# Tuning a nanobody against ribosomal protein eS27

A phenylalanine sits at the end of a strand on the target, just ahead of a loop rich in threonine, offering a binder an oily ring with hydrogen-bond partners close by. The target is the small ribosomal subunit protein eS27 from the TACK group of archaea, and the binder is a nanobody.

Target sequence: MKKENIMVPKPRSAFLSVQCEKCGEKAIVFSHTTTNINCKSCGELLAERSGGLANIYGKVLGALDE

Starting nanobody: EVQLVESGGGLVQPGGSLTLSCAASGSSSSIYAAAWYRQAPGKKRELVAGIDDGGGTDYADSVKGRFTISRDNAKNSVYLQMNSLRAEDTAVYYCAVVLSVYTPELHWGQGTLVTVSS

Predicted structure:
């Protein structure tokens, strides 16, 4: 089953603000991050490396570089 | 407090090459991720290339195969190698960095001008 590969075709951004849906904490995710990123408060996985465009599991609030 | 110093801009002929440098100073921790942007007069700033602390990269389609972003963590520096330059690459180039995933701030340099003209 495919997922999350349809969201980011238009905006050209390197840095996304991602919010943990469980506790509301925010993190910055490089769009092609090689580091898995977890919420600092509760540990929920927010972004996962994939060898290319990262898999984002938190709520994308927007881009810092637009 | 971090300070960014870009250098390496200048005038170059079409087909030429330049290397831009962005050095971070101010006794801060290492950089999580960095990117180069550019802005031509009267146009919106656009992303050129980005790099993270593990070597993940992204490039704008217009520069793929011509530009290479890299970093030197010992010098706290980020580089943009620009090859096969074209007139449309003329712009002020800006370095921006993110120090930490959990500190949602971009730190911007002052910019360095690249002019590609015959």
């Amino acid at each position: 089953m495919k997922k999350e590969n349809i969201m980011v075709p238009k905006p050209r951004s390197a840095f996304l603000s991602v919010q943990c849906e469980k506790c509301g904490e925010k993190a910055i995710v490089f769009s092609h991050t090689t580091t898995n990123i977890n919420c600092k408060s509760c540990g929920e996985l927010l972004a996962e490396r994939s060898g290319g465009l990262a898999n984002i599991y938190g709520k994308v609030l927007g881009a810092l570089d637009e | 407090e971090v300070q960014l110093v870009e250098s390496g801009g200048g005038l170059v002929q079409p087909g030429g090459s330049l290397t831009l440098s962005c050095a971070a100073s101010g006794s801060s921790s290492s950089i999580y991720a960095a990117a180069w942007y550019r802005q031509a007069p009267g146009k919106k700033r656009e992303l050129v290339a980005g790099i993270d602390d593990g070597g993940g990269t992204d490039y704008a389609d217009s520069v793929k195969g011509r530009f290479t972003i890299s970093r030197d963590n010992a010098k706290n520096s980020v580089y943009l190698q620009m090859n096969s330059l074209r007139a449309e690459d003329t712009a002020v180039y800006y370095c921006a960095v993110v120090l930490s995933v959990y500190t949602p701030e971009l730190h911007w340099g002052q910019g360095t001008l690249v002019t590609v003209s015959s």

Nothing here is measured in a lab: every structure and outcome is a computed prediction. Residues are numbered sequentially along each chain, without an antibody scheme.

That phenylalanine is target F30. In the starting model, the nanobody's first two binding loops, CDR1 and CDR2, gather around it. The third, CDR3, runs beside target I28 and reaches another ring, F15. Each trial modifies the working design, the best so far, and every substitution is in the binder.

## Trial 1: Y32R, I51P and D52I

Q: What happens with arginine in CDR1 and proline and isoleucine in CDR2?

A: The variant ranks far lower and is dropped. Binder Y32 and D52 normally lie against target F30, and between them hydrogen-bond to its backbone and to target T33 and T34. Losing that network is a plausible cause, though no reliable pose emerges to confirm it.

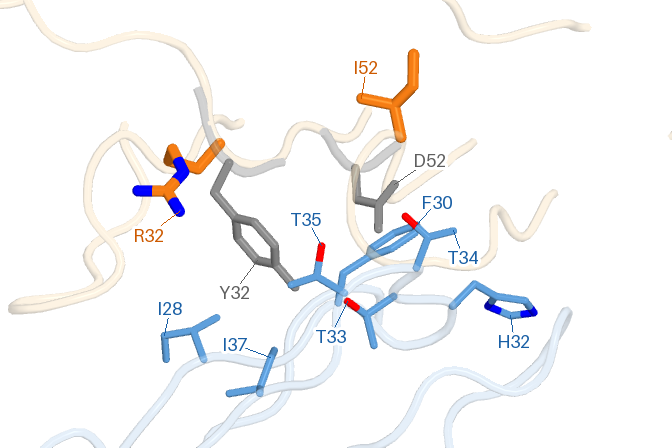
D52I and Y32R overlaid on the earlier pose near target F30, T33 and T34, with old side chains gray, new ones orange and target residues blue. These views use one predicted model apiece and draw its polar contacts as dashes; some don't hold up in repeat predictions, and the text doesn't count them.

## Trial 2: D52L and V101W

Q: How do leucine in CDR2 and tryptophan in CDR3 fare?

A: They are predicted to be harmful, so the starting design stays. Leucine cannot make the side-chain hydrogen bonds that D52 offers target T34, and tryptophan may crowd the place where V101 meets target A27 and I37. Both are inferences, since the variant's placement is uncertain.

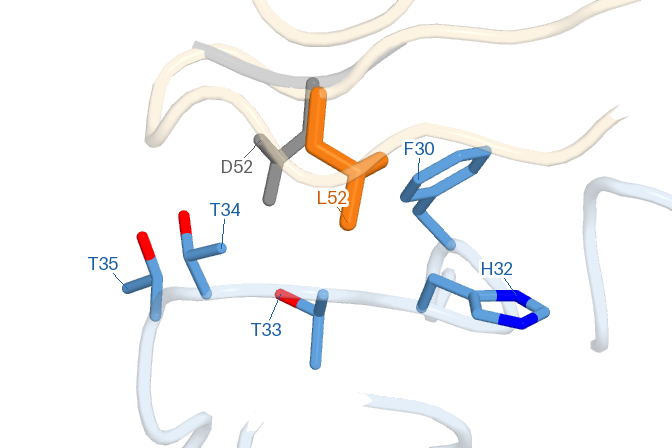
D52L overlaid on the earlier pose beside target F30 and T34.

## Trial 3: V101F and L106W

Q: What do two new aromatic side chains do in CDR3?

A: The pair is expected to reduce affinity and is set aside. Binder V101 pairs its backbone with target I28, while L106 rests on target F15, L64 and D65. The rings may be too bulky for these spots, but the model gives no dependable view of them.

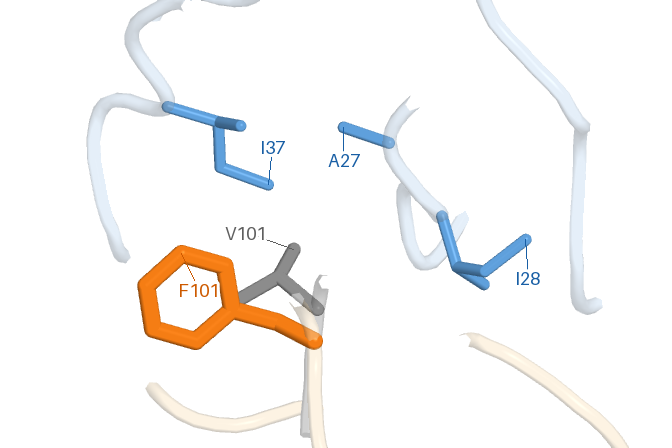
V101F superimposed on the earlier pose near target A27, I28 and I37.

## Trial 4: D58H and V98A

Q: What follows from histidine in CDR2 and alanine in CDR3?

A: The modelled interface improves, and this becomes the working design. Binder position 58 trades a salt bridge with target R12 for a hydrogen bond to target H32. The smaller A98 still reaches target F15 and I28.

Elsewhere, binder Y32 gains contact with target I28, and binder W108 with target D65, although hydrogen bonds to target T33 and R12 disappear. Alanine may let the surfaces settle closer, but neither substitution is tested alone.

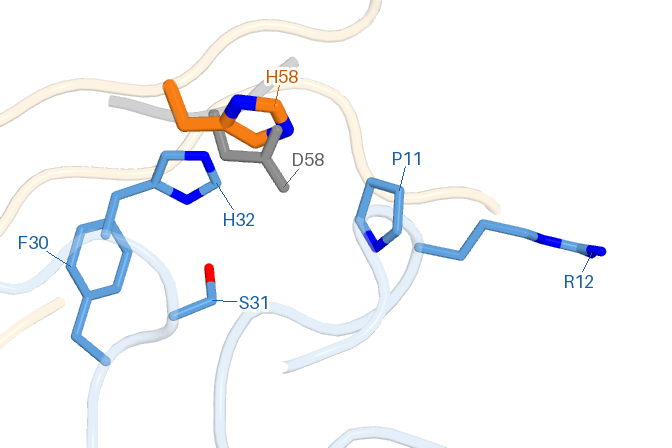
D58H beside target R12, F30 and H32.

## Trial 5: P104Q and L106G

Q: How does CDR3 respond to glutamine and glycine?

A: This version ranks lower and is discarded. Binder P104 and L106 both touch target I28 in the working design, and L106 also covers target F15 and L64. No trustworthy pose results, but removing a rigid proline and an oily side chain probably loosens the loop.

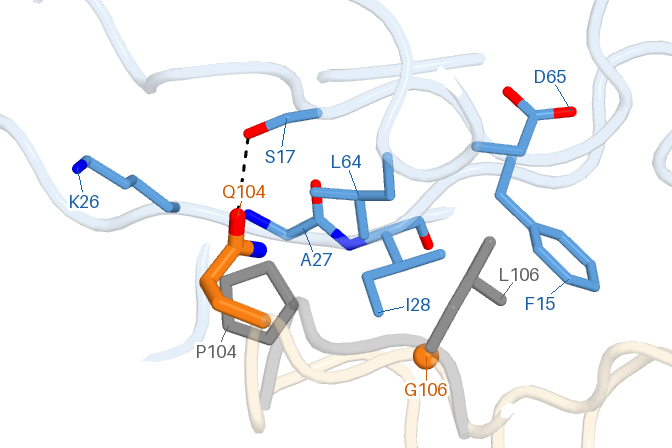
P104Q and L106G near target F15, I28 and L64.

## Trial 6: Y102M, P104Y and L106M

Q: What comes of two methionines and a relocated tyrosine in CDR3?

A: The modelled interface deteriorates, and the working design stands. Binder Y104 gains a hydrogen bond to target S17 and touches several residues nearby. However, M102 lacks the old tyrosine's hydrogen bond to the backbone of target N38, and positions 104 and 106 both leave target I28. The new contacts apparently fail to repay those losses.

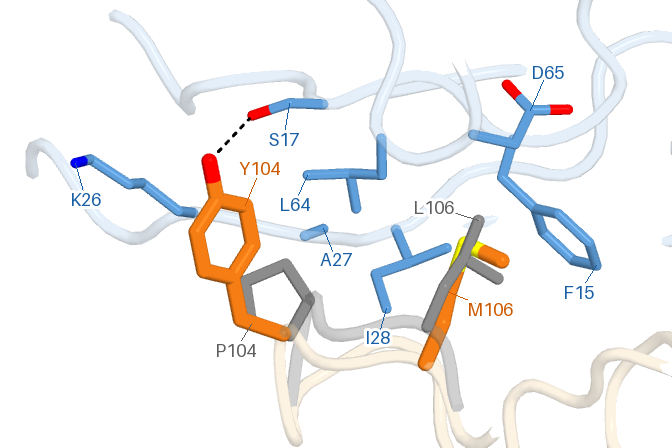
P104Y and L106M among target S17, K26, I28 and L64.

## Trial 7: G54L and A98Y

Q: What if two small residues, in CDR2 and CDR3, grow larger?

A: A large drop in affinity is expected, and neither substitution is kept. Binder A98 fits against target F15 and I28, where tyrosine probably lacks room. G54 only grazes target T34, but its flexibility may help CDR2 turn. The predicted pose is too uncertain to separate these explanations.

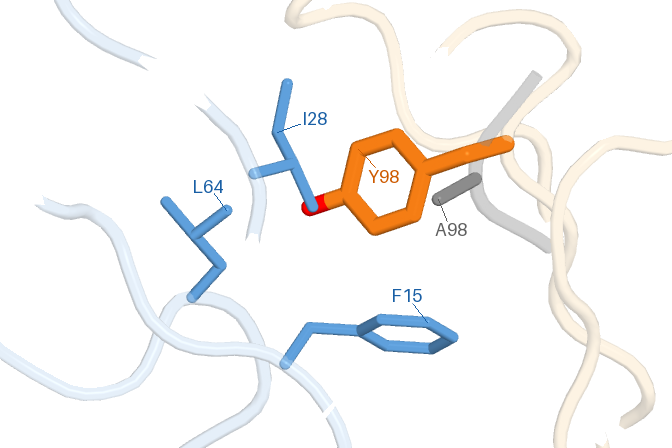
A98Y beside target F15, I28 and L64.

## Trial 8: D52P and L106P

Q: How does the design take a proline in both CDR2 and CDR3?

A: It ranks lower, so both prolines go. Proline cannot reproduce the hydrogen bonds from D52 to target T34, and it has less reach than L106 toward target F15 and L64. It may also distort the backbone, though the model cannot place this variant reliably.

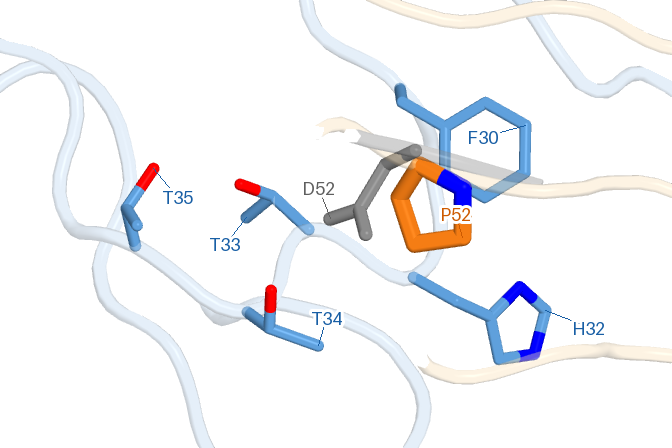
D52P near target F30, T33 and T34.

## Trial 9: G50R and I51D

Q: What do neighbouring opposite charges do at the start of CDR2?

A: They are predicted to be very harmful and are rejected. Binder G50 and I51 make only glancing contact with target F30, and the variant has no convincing pose, so contacts explain little. Arginine may crowd the ring, or aspartate may unsettle the nanobody's own hydrophobic packing.

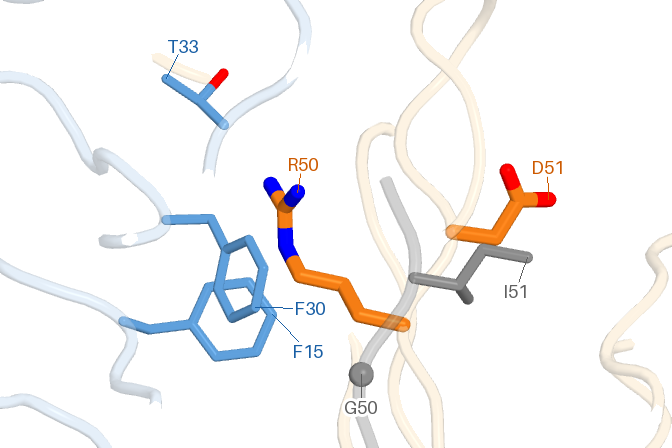
G50R and I51D near target F15, F30 and T33.

## Trial 10: T103R and L106I

Q: What is the effect of arginine and isoleucine in CDR3?

A: The pair is predicted to be harmless, ranking about level, and the working design is unchanged. Binder R103 skims target I28 just as threonine does. I106 keeps target F15, L64 and D65, although both it and binder P104 lose their packing against I28. A similarly sized hydrophobic residue seems acceptable at 106.

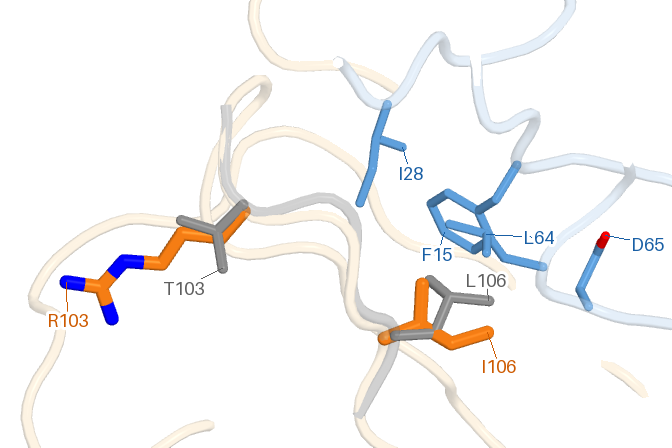
L106I and T103R with target F15, I28, L64 and D65.

## Trial 11: Y32W and H58L

Q: Where do tryptophan in CDR1 and leucine in CDR2 leave the design?

A: Affinity is expected to fall, so neither carries forward. Binder W32 still meets target I28 but loses tyrosine's packing on target F30 and the hydrogen bond to its backbone. L58 touches target A14, F30 and H32 without histidine's hydrogen bond. Binder A33 and A98 also lose contacts, suggesting that the centre of the interface shifts.

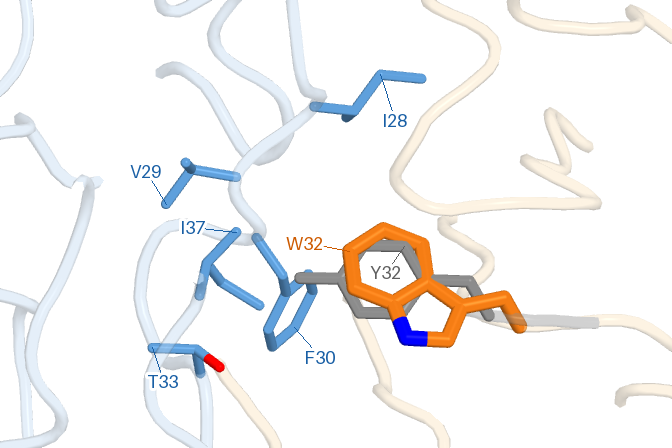
Y32W beside target I28, F30 and T33.

## Trial 12: I31P and T57I

Q: What changes with proline in CDR1 and isoleucine in CDR2?

A: The variant ranks higher and becomes the working design. Binder position 31 has no consistent target contact before or after, and I57 merely comes to brush target H32. Binder Y32 regains its hydrogen bond to target T33, while binder H58 loses its bond to target H32. The benefit may be indirect, perhaps through proline steadying CDR1, but the two substitutions cannot be separated.

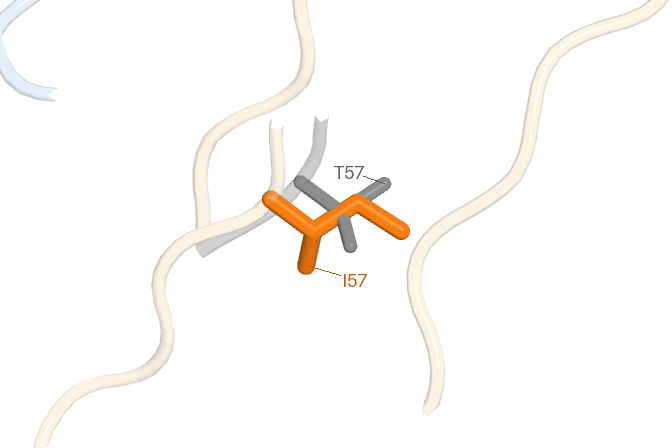
T57I, with no target residue near enough to draw.

## Trial 13: D52L, A98W and E105V

Q: How do three hydrophobic replacements across CDR2 and CDR3 perform?

A: They rank far lower and are abandoned. Leucine again removes the group that bonds D52 to target T34, and tryptophan brings bulk to where A98 meets target F15 and I28. Binder E105 has little contact to lose. That makes the first two likelier causes, although there is no credible pose to check.

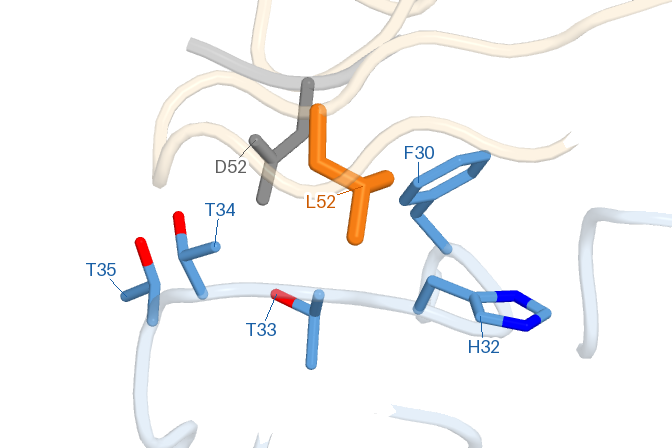
D52L laid over the earlier pose near target F30, T33 and T34.

## Trial 14: Y102G and L106G

Q: What happens when two CDR3 residues become glycine?

A: The change is expected to reduce affinity sharply and is not retained. Binder Y102 bonds to the backbone of target N38 and leans on target K40, while L106 covers the patch around target F15. Glycine removes both side chains and adds flexibility, which may explain why the model finds no settled arrangement.

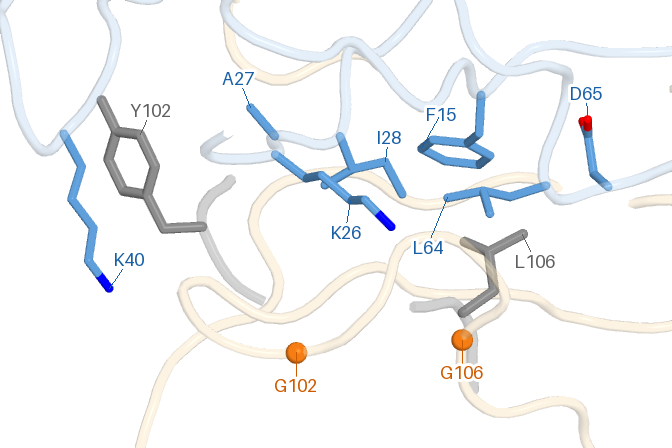
L106G and Y102G overlaid on the earlier pose near target F15, K40 and L64.

## Trial 15: A34M, H58D and T103E

Q: What results from methionine in CDR1, a return to aspartate in CDR2 and glutamate in CDR3?

A: Together they are predicted to be helpful, and all three enter the working design. Where H58 packs only against target H32, D58 also meets target F30 and hydrogen-bonds to target S31, without recovering its original salt bridge. Binder D52 adds contact with target T33, while binder R45 and W108 let go of target D65.

M34 makes no lasting target contact, and E103 only skirts target I28. A closer CDR2 fit is a reasonable explanation, but no single substitution can claim the gain.

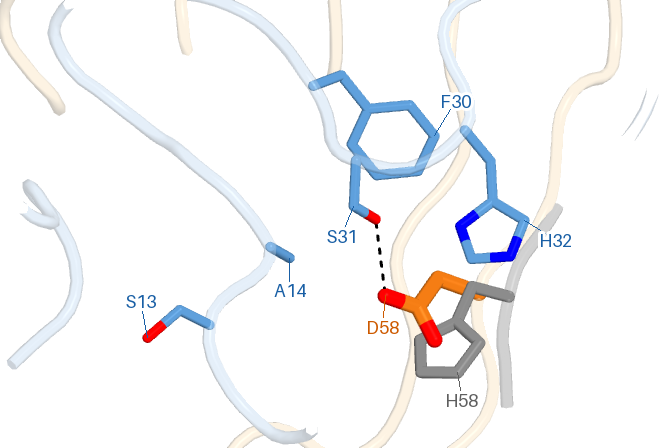
H58D beside target F30, S31 and H32.

## Trial 16: A35I, I57Q and V101I

Q: What do isoleucines in CDR1 and CDR3 do alongside glutamine in CDR2?

A: The modelled interface deteriorates markedly, and the working design stays. Binder I35 keeps target F15 and adds F30, I101 preserves valine's contacts, and Q57 remains peripheral. Yet binder A98 loses target I28, and binder P104 loses target K26 and A27. Extra bulk may nudge CDR3 away, though these modest shifts hardly explain so large a fall.

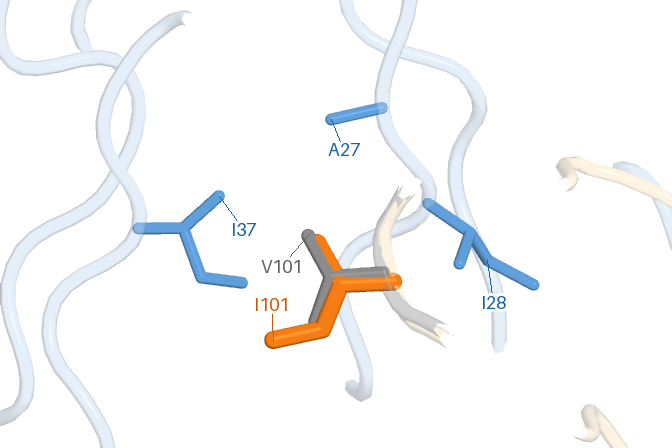
V101I near target A27, I28 and I37.

## Trial 17: G54A and G55D

Q: What if two adjacent CDR2 glycines gain side chains?

A: The result ranks lower and is not adopted. Both positions remain at the fringe of target T34. Binder D52 loses contact with target T33, while binder W108 regains target D65. Glycine allows backbone angles that other residues resist, so the turn may now be strained.

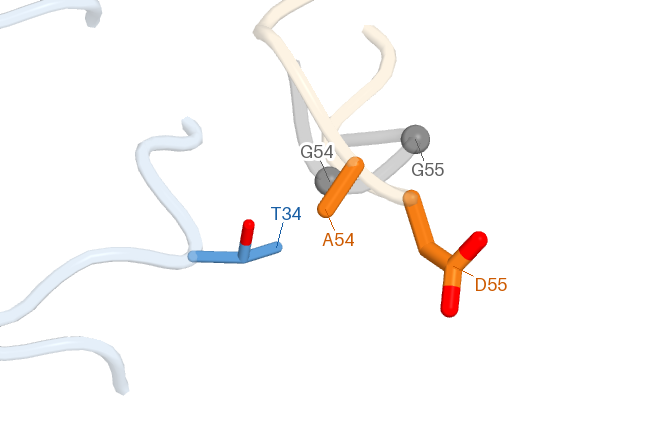
G54A and G55D near target T34.

## The resulting design

The best design comes from trial 15 and ranks far higher than the start, with a confidently predicted interface. It carries I31P, A34M, T57I, V98A and T103E, with position 58 back at its original aspartate.

Final nanobody: EVQLVESGGGLVQPGGSLTLSCAASGSSSSPYAMAWYRQAPGKKRELVAGIDDGGGIDYADSVKGRFTISRDNAKNSVYLQMNSLRAEDTAVYYCAVALSVYEPELHWGQGTLVTVSS

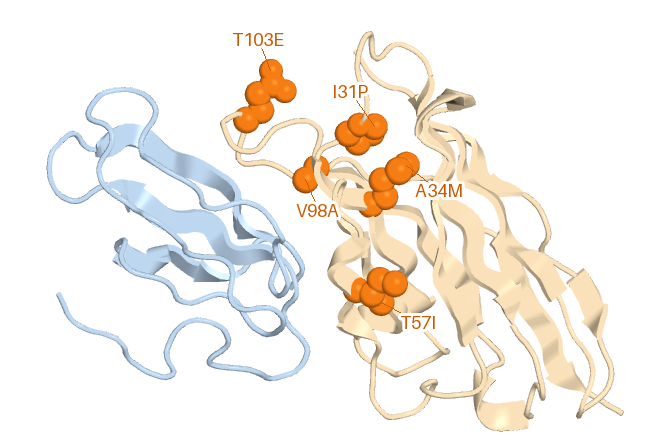
The final complex, with the target pale blue, the binder pale orange and side chains that differ from the start as orange spheres.

## What this target wants from a binder

Around target F30 and the following loop, the predictions favor side chains that both pack and hydrogen-bond: binder Y32, D52 and, in the final context, D58. Facing target F15, they favor small residues, with alanine at binder positions 33, 35 and 98.

Along CDR3, the favored pattern is V101 pairing its backbone with target I28, Y102 reaching target N38 and K40, and P104 lying on the target strand. Position 106 suits a medium-sized hydrophobic residue, leucine or isoleucine, against target F15 and L64.

The predictions disfavor added bulk at binder positions 35, 98 and 101, nonpolar replacements for D52, glycine or proline at 106, and replacing Y32 or the CDR2 glycines. These lessons are inferred from substitutions made in groups. Overall, the higher-ranking designs keep the main contact residues and make most of their changes around them.